# Mutations in an antibody Fv against a Bacillota polyketide cyclase/dehydrase

The target is a polyketide cyclase/dehydrase and lipid transport protein from Bacillota.

Target sequence: MASANRKEVFHSDMETVWEAVTSLEDYAWRSDLDRIEILEPENSGSAGAKSPIHTGMKFREYTKDGFATTFTITAYEPMERYEFDMENENMQGHWIGTFEKITAGARADFTENVKAKKFWMKPFVGIYLRNQQKQYMEDLRKKLEG

Starting Fv, numbered sequentially along each chain: VH: QVQLQQSGPELVRPGASVKMSCKASGYTRGLKFDHWVKQRPGQALEWIGMIFVKIEYPTLNQKFRGKATLNVDKSSNTAYMQLSSLTSEDSAVYYCARQEDTIFYWGQGTTLTVSS VL: DIQMTQSPASLSASVGETVTITCRASENIPGLITWYQQKQGKSPQLLVYNIKKLNEGVPSRFSGSGSGTQFSLKINSLQPEDFGGYFCQHVDYYPVTFGGGTKLEVK

Predicted structure:
């Protein structure tokens, strides 16, 4: 089991931070990401609304190098908490994001725990996780402040 | 299917360094690991090390620390191995192999001859 | 390190015979054993991966088996093109190690 934690303050209002992190539509700011595919379109809104984000919802991220990872949302508490399980053929894990409104903007606390499913991945999981998280946080800061 | 093209044969003197290349082509997706393997005439293959391509992170067999250096250029999909302080014991065929999941795709080999 | 002890080192057989080549791991492994054919002067050619899965285009007379510390490659009804070198590989742990090889010669 490899773990990474990152705590950051963003000088953006909470609603902007929350939408950047949780949007399944506005992700062009993610430098490594090609597209997102929603896998369970149950209860697609009849009133022209898209299916709202909810616990149990699944989506798949495709990176520009063609790698795919499936996510299952396990907690969704607007502007407070967002959690999901993640899995691909090489790794599985859990991500927790908590958010706190502060005078200067928003404080975010992101924790990710991952384990390798393949023996040849075991020595790389920790380094890969920290590398991925660093890239994500750099992209997010640029989106929000830069 | 992945295809690997290695650089041509090398004839070098003891004490020199050499850099070999391994260019991958073909349509594939997923996590990739580029391995280097040594084979002396009539002997078994010996693993030199690997590089995790996505994050450009090398892992070497302890026997080759200080001898081999591994790099990758993601934009050209080319792996490199440099061998330093060459001796006659380094004369061998060197293979690169790209691992995708459990399958290795092998290059044609690069023959290195170290001769005075 | 996991040592792979391959036997026999040399084997003589006739076309039509059935042969078995064995690799023994120094420890129990999950079994990511791969078998290759290697003709002299050529790169390895994949035969079997994940213990028993045949690579595309490999004839069904080849089969792999085993678990724990013992793994085998079986060639039923040898054909002329089957003579050459064979070796096993694991990637269960690092460093990656290879069997010492088997030279399969026509009798």
């Amino acid at each position: 089991m490899a773990s990474a934690n990152r705590k950051e303050v963003f000088h953006s209002d909470m609603e902007t931070v929350w939408e950047a992190v949780t949007s399944l539509e506005d992700y062009a700011w993610r430098s490594d990401l090609d597209r997102i595919e929603i896998l369970e379109p149950e209860n697609s809104g009849s009133a022209g609304a898209k299916s709202p984000i909810h616990t149990g919802m699944k989506f798949r991220e495709y990176t520009k190098d063609g790698f795919a990872t499936t996510f299952t949302i396990t907690a969704y508490e607007p502007m407070e908490r967002y959690e999901f399980d993640m899995e691909n053929e090489n790794m599985q894990g859990h991500w927790i994001g908590t958010f706190e409104k502060i005078t200067a903007g928003a404080r975010a606390d992101f924790t990710e725990n991952v384990k390798a499913k393949k023996f040849w991945m075991k020595p790389f999981v920790g380094i890969y996780l920290r590398n991925q998280q660093k890239q994500y946080m750099e992209d997010l800061r640029k989106k929000l402040e830069g | 299917q992945v295809q690997l093209q290695q650089s041509g044969p090398e004839l070098v003197r003891p004490g020199a360094s050499v850099k070999m290349s391994c260019k991958a082509s073909g349509y594939t997706r997923g996590l990739k690991f580029d391995h280097w393997v040594k084979q002396r005439p009539g002997q078994a293959l010996e693993w030199i090390g690997m590089i995790f391509v996505k994050i450009e992170y090398p892992t070497l067999n302890q026997k080759f620390r200080g001898k081999a250096t591994l790099n990758v250029d993601k934009s050209s999909n080319t792996a490199y191995m440099q061998l330093s302080s060459l001796t006659s014991e380094d004369s061998a065929v060197y293979y690169c192999a790209r691992q995708e999941d459990t399958i290795f795709y092998w290059g044609q080999g690069t023959t290195l001859t170290v001769s005075s | 390190d996991i040592q792979m002890t391959q036997s026999p080192a040399s084997l003589s057989a006739s076309v039509g015979e059935t042969v078995t080549i064995t690799c023994r791991a120094s420890e129990n492994i999950p079994g990511l054993i791969t078998w290759y054919q290697q003709k002299q002067g050529k790169s390895p050619q994949l035969l079997v991966y994940n213990i028993k899965k045949l690579n595309e285009g490999v004839p069904s007379r080849f089969s792999g088996s085993g678990s724990g510390t013992q793994f085998s490659l079986k060639i039923n009804s040898l054909q002329p093109e089957d003579f050459g070198g064979y070796f096993c590989q694991h990637v269960d742990y690092y460093p990656v190690t290879f069997g010492g090889g088997t030279k399969l010669e026509v009798k």

All structures and binding outcomes here come from computation rather than experiment.

## The loops around target Trp120

The first design combines heavy-chain p.Asp101Trp and p.Thr102Met in CDR-H3. Asp101 forms a salt bridge with target Lys118, and Thr102 rests against target Trp120. If this pair is tested, it is predicted to come out far behind the starting Fv, which remains the current lead. The variant cannot be placed reliably on the target. Lost charge pairing and added bulk are both plausible causes.

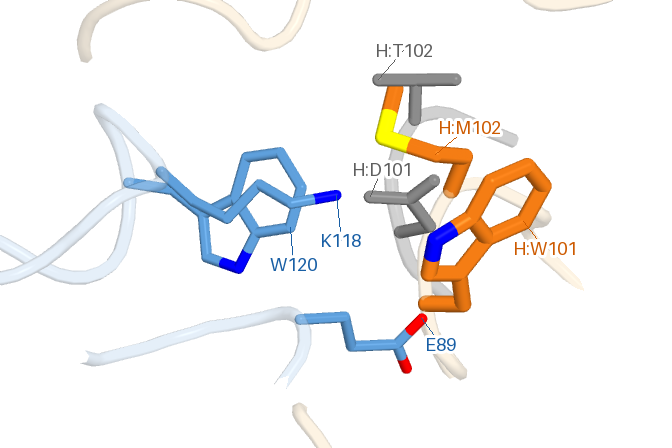
Heavy-chain p.Asp101Trp and p.Thr102Met, with old side chains in gray, new ones in orange, and target Glu89, Lys118 and Trp120 in blue. Throughout, dashed lines are the polar contacts of just the one model drawn; the discussion ignores those that don't recur across predictions.

Light-chain p.Leu32Arg (CDR-L1) and p.Val91Leu (CDR-L3) replace residues that both contact target Trp120. Think of the pair as a predicted upgrade to binding, and it becomes the current lead. Leu91 stays against the tryptophan, while Arg32 only grazes it. Heavy-chain Met50 gains target Trp120 and heavy-chain Thr59 gains target Phe124, although heavy-chain Phe52 loses target Tyr128. The longer leucine may fit the indole ring better, but neither mutation is assessed alone.

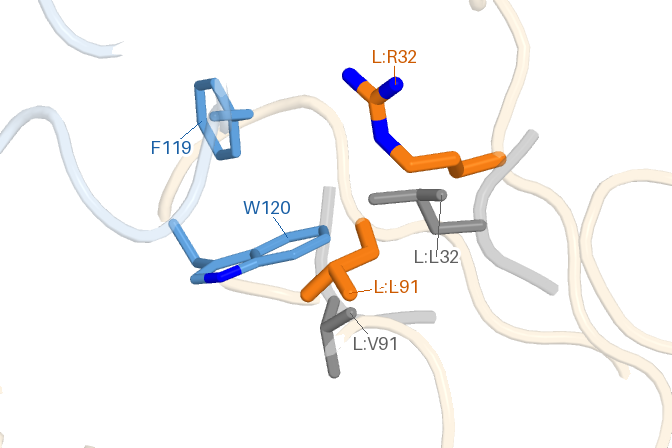
Light-chain p.Val91Leu and p.Leu32Arg beside target Phe119 and Trp120.

## The surface around target Phe124 and Tyr128

The next design pairs heavy-chain p.Lys54Tyr (CDR-H2) with light-chain p.Tyr93Asn (CDR-L3). Lys54 makes a salt bridge to target Asp65 and lies against target Tyr128, while Tyr93 brushes target Phe119. If the binder takes on both, its engagement is expected to be impaired, so the lead stands. Tyr54 contacts target Asp65, Phe67 and Tyr128, and Asn93 remains peripheral. These contacts do not clearly explain the decline.

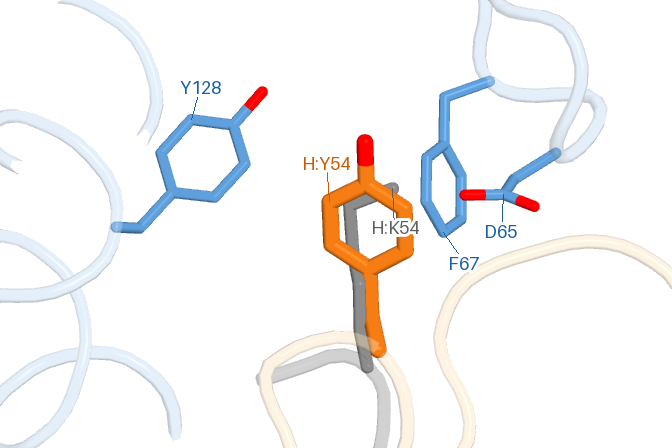
Heavy-chain p.Lys54Tyr with target Asp65, Phe67 and Tyr128.

Heavy-chain p.Phe52Val (CDR-H2) comes with light-chain p.Asp92Pro (CDR-L3). Phe52 sits against target Met121 and Phe124, whereas Asp92 scarcely reaches target Phe119. If tested, this design should fall far behind the current lead. Val52 keeps target Phe124 but loses Met121, and Pro92 only skims target Phe119 and Trp120. Valine is probably too small for this hydrophobic patch, though proline may also strain its loop.

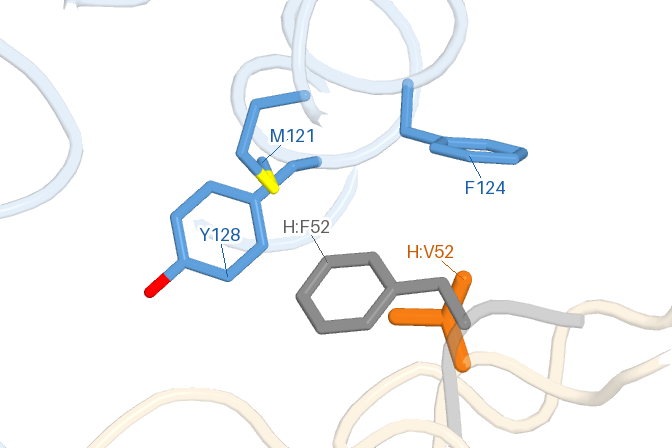
Heavy-chain p.Phe52Val with target Met121, Phe124 and Tyr128.

In CDR-H1, heavy-chain p.Gly30Asp and p.Phe33Ile change a glycine that grazes target Phe67 and a ring that spans target Trp120, Met121 and Phe124. Think of them as a large downgrade to modelled binding. Asp30 now lies against target Phe67, and Ile33 loses target Met121. The cost may come from the missing ring, from a carboxylate against a nonpolar surface, or from both.

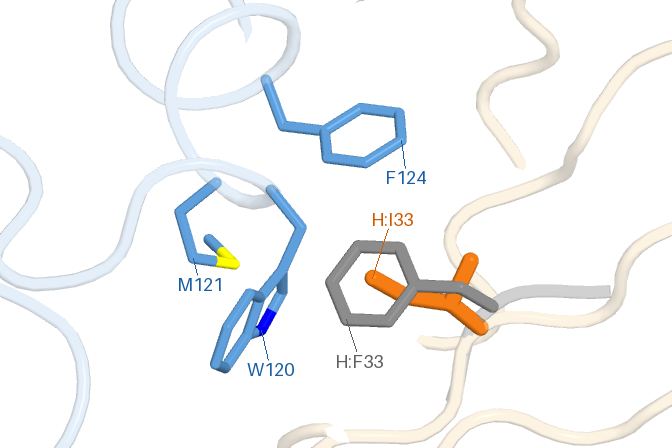
Heavy-chain p.Phe33Ile with target Trp120, Met121 and Phe124.

Heavy-chain p.Met50Asp and p.Tyr57Asp both lie in CDR-H2, where Met50 touches target Trp120 and Phe124, and Tyr57 touches target Phe124 and Ile127. If the binder takes on these mutations, its engagement is predicted to be severely impaired. No dependable bound arrangement emerges. A likely reason is that short, charged side chains are costly to strip of water and cover a hydrophobic surface poorly.

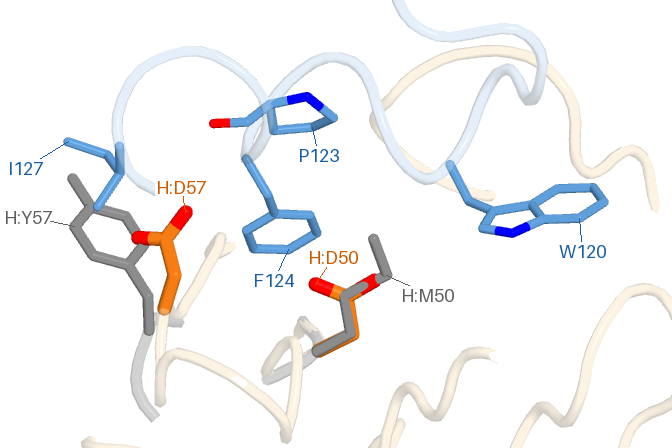
Heavy-chain p.Tyr57Asp and p.Met50Asp, laid onto the earlier design's pose, with target Trp120, Pro123, Phe124 and Ile127.

Another design joins heavy-chain p.Phe52Thr to light-chain p.Arg32Tyr. Phe52 contacts target Met121 and Phe124, and Arg32 lightly touches target Trp120. In a test, the pair is expected to trail the current lead by a wide margin. The modelled complex is too uncertain to assign contacts. As with valine, a small residue at heavy-chain position 52 may leave a gap, but the light-chain tyrosine could contribute.

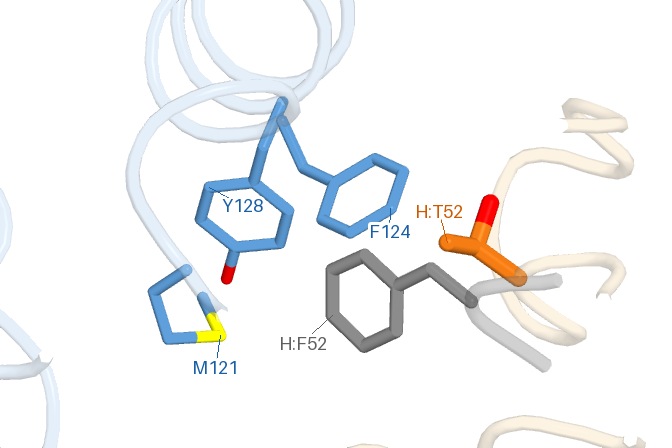
Heavy-chain p.Phe52Thr with target Met121, Phe124 and Tyr128.

Heavy-chain p.Phe52Pro and p.Tyr57Asp replace rings that share target Phe124 and also reach target Met121 and Ile127, respectively. Think of this combination as a major predicted downgrade to binding. Again, the Fv finds no trustworthy placement. Removing both rings probably uncovers the hydrophobic patch, and proline may additionally distort CDR-H2.

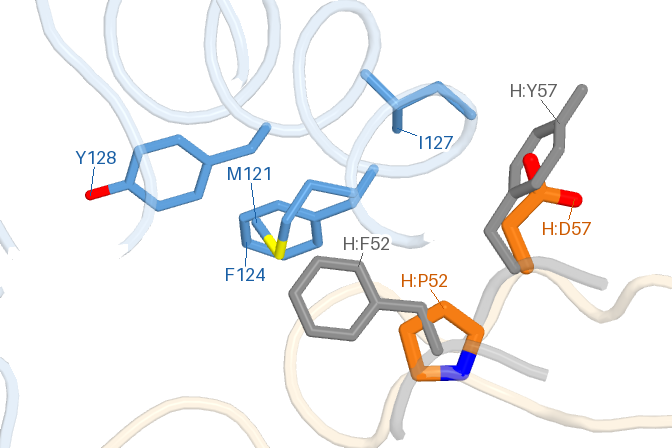
Heavy-chain p.Phe52Pro and p.Tyr57Asp with target Met121, Phe124, Ile127 and Tyr128.

Heavy-chain p.Tyr57Glu is paired with light-chain p.Tyr93Thr. Tyr57 lies across target Phe124 and Ile127, and Tyr93 just reaches target Phe119. If the binder takes on both, its modelled engagement is roughly preserved, and the lead is unchanged. Each new residue keeps its predecessor's contacts. Glutamate's methylene groups may supply enough nonpolar surface, which suggests that heavy-chain position 57 does not strictly need a ring.

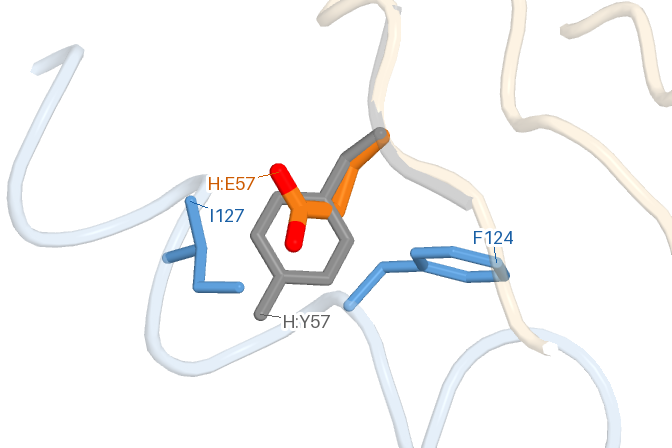
Heavy-chain p.Tyr57Glu with target Phe124 and Ile127.

## CDR-H1 and the surface around target Phe67 and Met121

Heavy-chain p.Gly30Ala and p.Gln99Arg alter a glycine at the edge of target Phe67 and a CDR-H3 glutamine against target Trp120. If this design is tested, it should come out behind the current lead. Ala30 only grazes target Glu89. Arg99 still contacts target Trp120, but heavy-chain Met50 and Thr102 no longer do. The larger, charged arginine may disturb the fit around that ring, although its effect is not isolated.

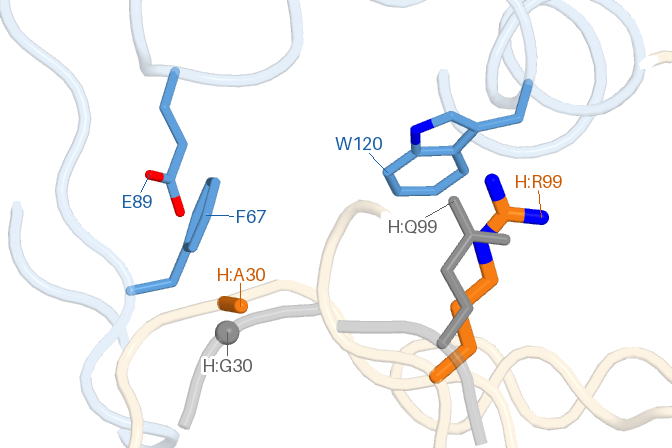
Heavy-chain p.Gln99Arg and p.Gly30Ala with target Phe67, Glu89 and Trp120.

Heavy-chain p.Leu31Phe (CDR-H1) accompanies light-chain p.Tyr94Arg (CDR-L3). Leu31 contacts target Phe67, Asn90 and Met121. Tyr94 touches target Phe119 and Pro123 and hydrogen-bonds to the backbone of target Trp120. Think of the pair as about neutral for predicted binding, and neither mutation is kept. Phe31 adds target Met91 and Tyr128, while Arg94 makes no persistent contact. A gain at one site may offset a loss at the other.

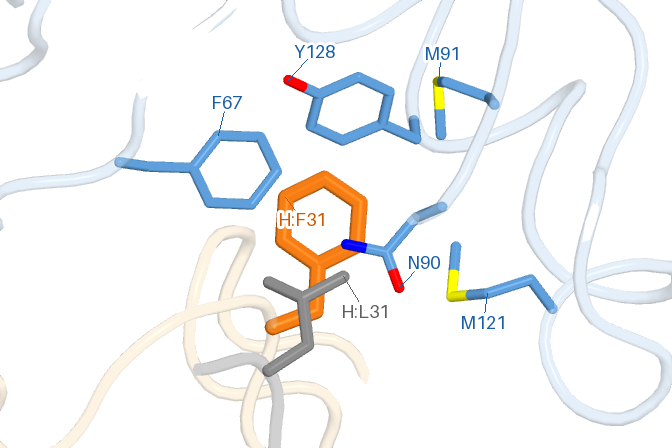
Heavy-chain p.Leu31Phe with target Phe67, Asn90, Met91, Met121 and Tyr128.

Heavy-chain p.Phe33Leu and p.Tyr57Asn come next. Phe33 meets target Trp120, Met121 and Phe124, and Tyr57 meets target Phe124 and Ile127. With these mutations, the binder's engagement is expected to weaken. Leu33 retains only target Trp120, and Asn57 hardly reaches target Ile127. A new hydrogen bond from heavy-chain Asp101 to target Trp120 apparently cannot make up for the thinner hydrophobic coverage.

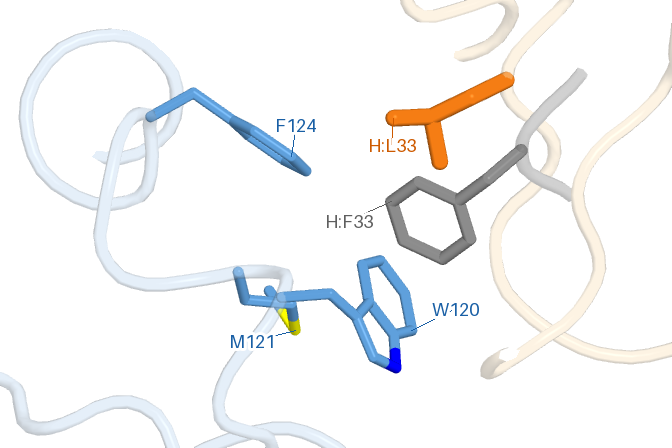
Heavy-chain p.Phe33Leu with target Trp120, Met121 and Phe124.

## The polar residues Asn131, Asp65 and Glu89 of the target

Heavy-chain p.Ile55Val (CDR-H2) is combined with light-chain p.Tyr93Gly. Ile55 rests on target Ile127 and Tyr128, and Tyr93 brushes target Phe119. If tested, this design should come out ahead of the current lead, which it replaces. Val55 keeps those partners and adds target Asn131, while Gly93 has no lasting contact. Heavy-chain Phe52 regains target Tyr128 and light-chain Tyr94 gains target Phe124, although heavy-chain Met50 and Gln99 lose target Trp120. The smaller side chains may together let the loops settle more favorably.

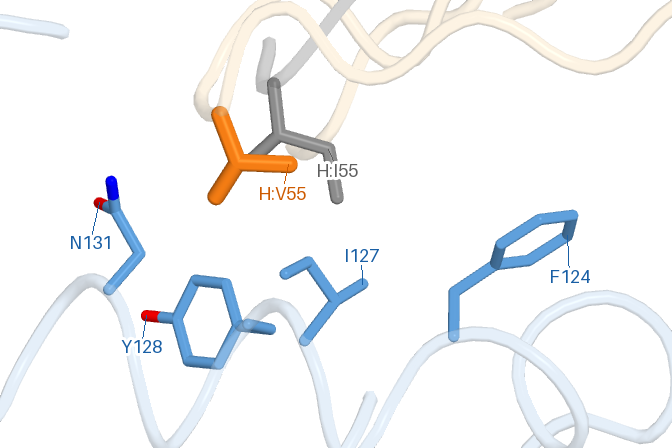
Heavy-chain p.Ile55Val with target Phe124, Ile127, Tyr128 and Asn131.

Heavy-chain p.Gly30Pro and p.Lys54Glu follow. Gly30 skims target Phe67 and Glu89, while Lys54 pairs with target Asp65 and leans on target Tyr128. Think of these mutations as an upgrade to computed binding, and both are carried forward. Pro30 sits against target Phe67, and neighboring heavy-chain Leu31 gains target Trp120 and Tyr128. Glu54 trades the salt bridge for a like charge near target Asp65, which does not explain an improvement. Proline may stiffen CDR-H1 in a useful shape, but the credit belongs to the pair.

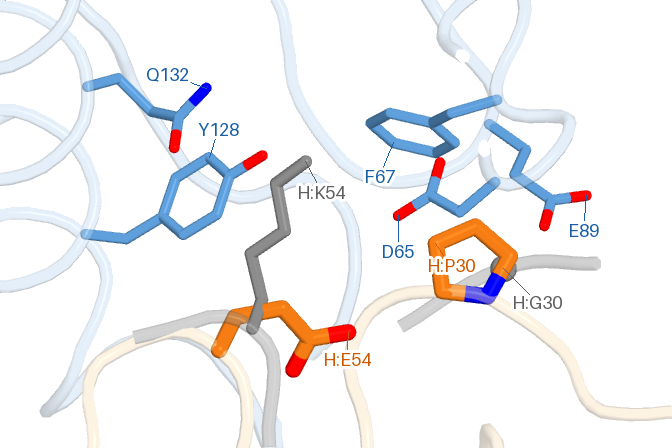
Heavy-chain p.Lys54Glu and p.Gly30Pro with target Asp65, Phe67, Glu89, Tyr128 and Gln132.

Heavy-chain p.Arg29Lys (CDR-H1) comes with light-chain p.Gly31Asn (CDR-L1). Arg29 forms a salt bridge with target Glu89 near the similarly charged target Lys118, and Gly31 grazes target Phe119. If the binder takes on both, its engagement is predicted to stay about the same, so the lead holds. Lys29 keeps the salt bridge, Asn31 has no stable contact, and light-chain Tyr94 loses its hydrogen bond to the target backbone. Either positive side chain appears able to pair with the glutamate.

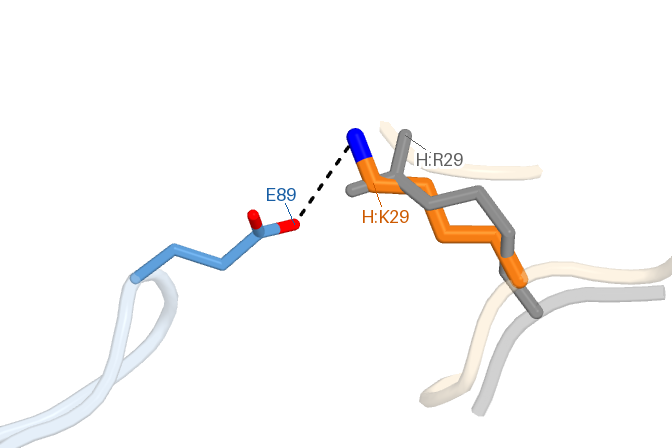
Heavy-chain p.Arg29Lys with target Glu89.

## The whole interface

The best design carries heavy-chain p.Gly30Pro, p.Lys54Glu and p.Ile55Val with light-chain p.Leu32Arg, p.Val91Leu and p.Tyr93Gly. It is predicted to bind far better than the starting Fv, and its interface is modelled with confidence.

Final Fv: VH: QVQLQQSGPELVRPGASVKMSCKASGYTRPLKFDHWVKQRPGQALEWIGMIFVEVEYPTLNQKFRGKATLNVDKSSNTAYMQLSSLTSEDSAVYYCARQEDTIFYWGQGTTLTVSS VL: DIQMTQSPASLSASVGETVTITCRASENIPGRITWYQQKQGKSPQLLVYNIKKLNEGVPSRFSGSGSGTQFSLKINSLQPEDFGGYFCQHLDGYPVTFGGGTKLEVK

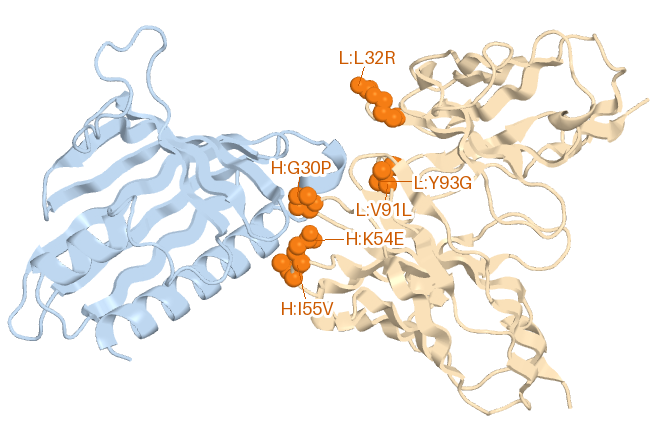
The whole final complex, with the target in pale blue, the binder in pale orange, and side chains that differ from the start as orange spheres.

The predictions favor a binder that covers the target's largely hydrophobic surface of Phe119, Trp120, Met121, Phe124, Ile127 and Tyr128. Heavy-chain Phe33 and Phe52 appear central, since every design replacing either fares worse, although always alongside a second mutation. Around them, the favored residues are nonpolar at heavy-chain positions 31, 50 and 55 and light-chain position 91, with proline at heavy-chain position 30 against target Phe67. Light-chain Tyr94 supplies both a ring and a hydrogen bond to the target backbone.

The favored design also has a positive residue at heavy-chain position 29 for target Glu89, and heavy-chain Asp101 for target Lys118. The salt bridge to target Asp65 seems dispensable, as does the side chain at light-chain position 93, and heavy-chain position 57 accepts tyrosine or glutamate. With the caution that mutations come in pairs, the predictions argue against shrinking the central phenylalanines, placing aspartate against hydrophobic patches, or crowding target Trp120 with larger CDR-H3 residues.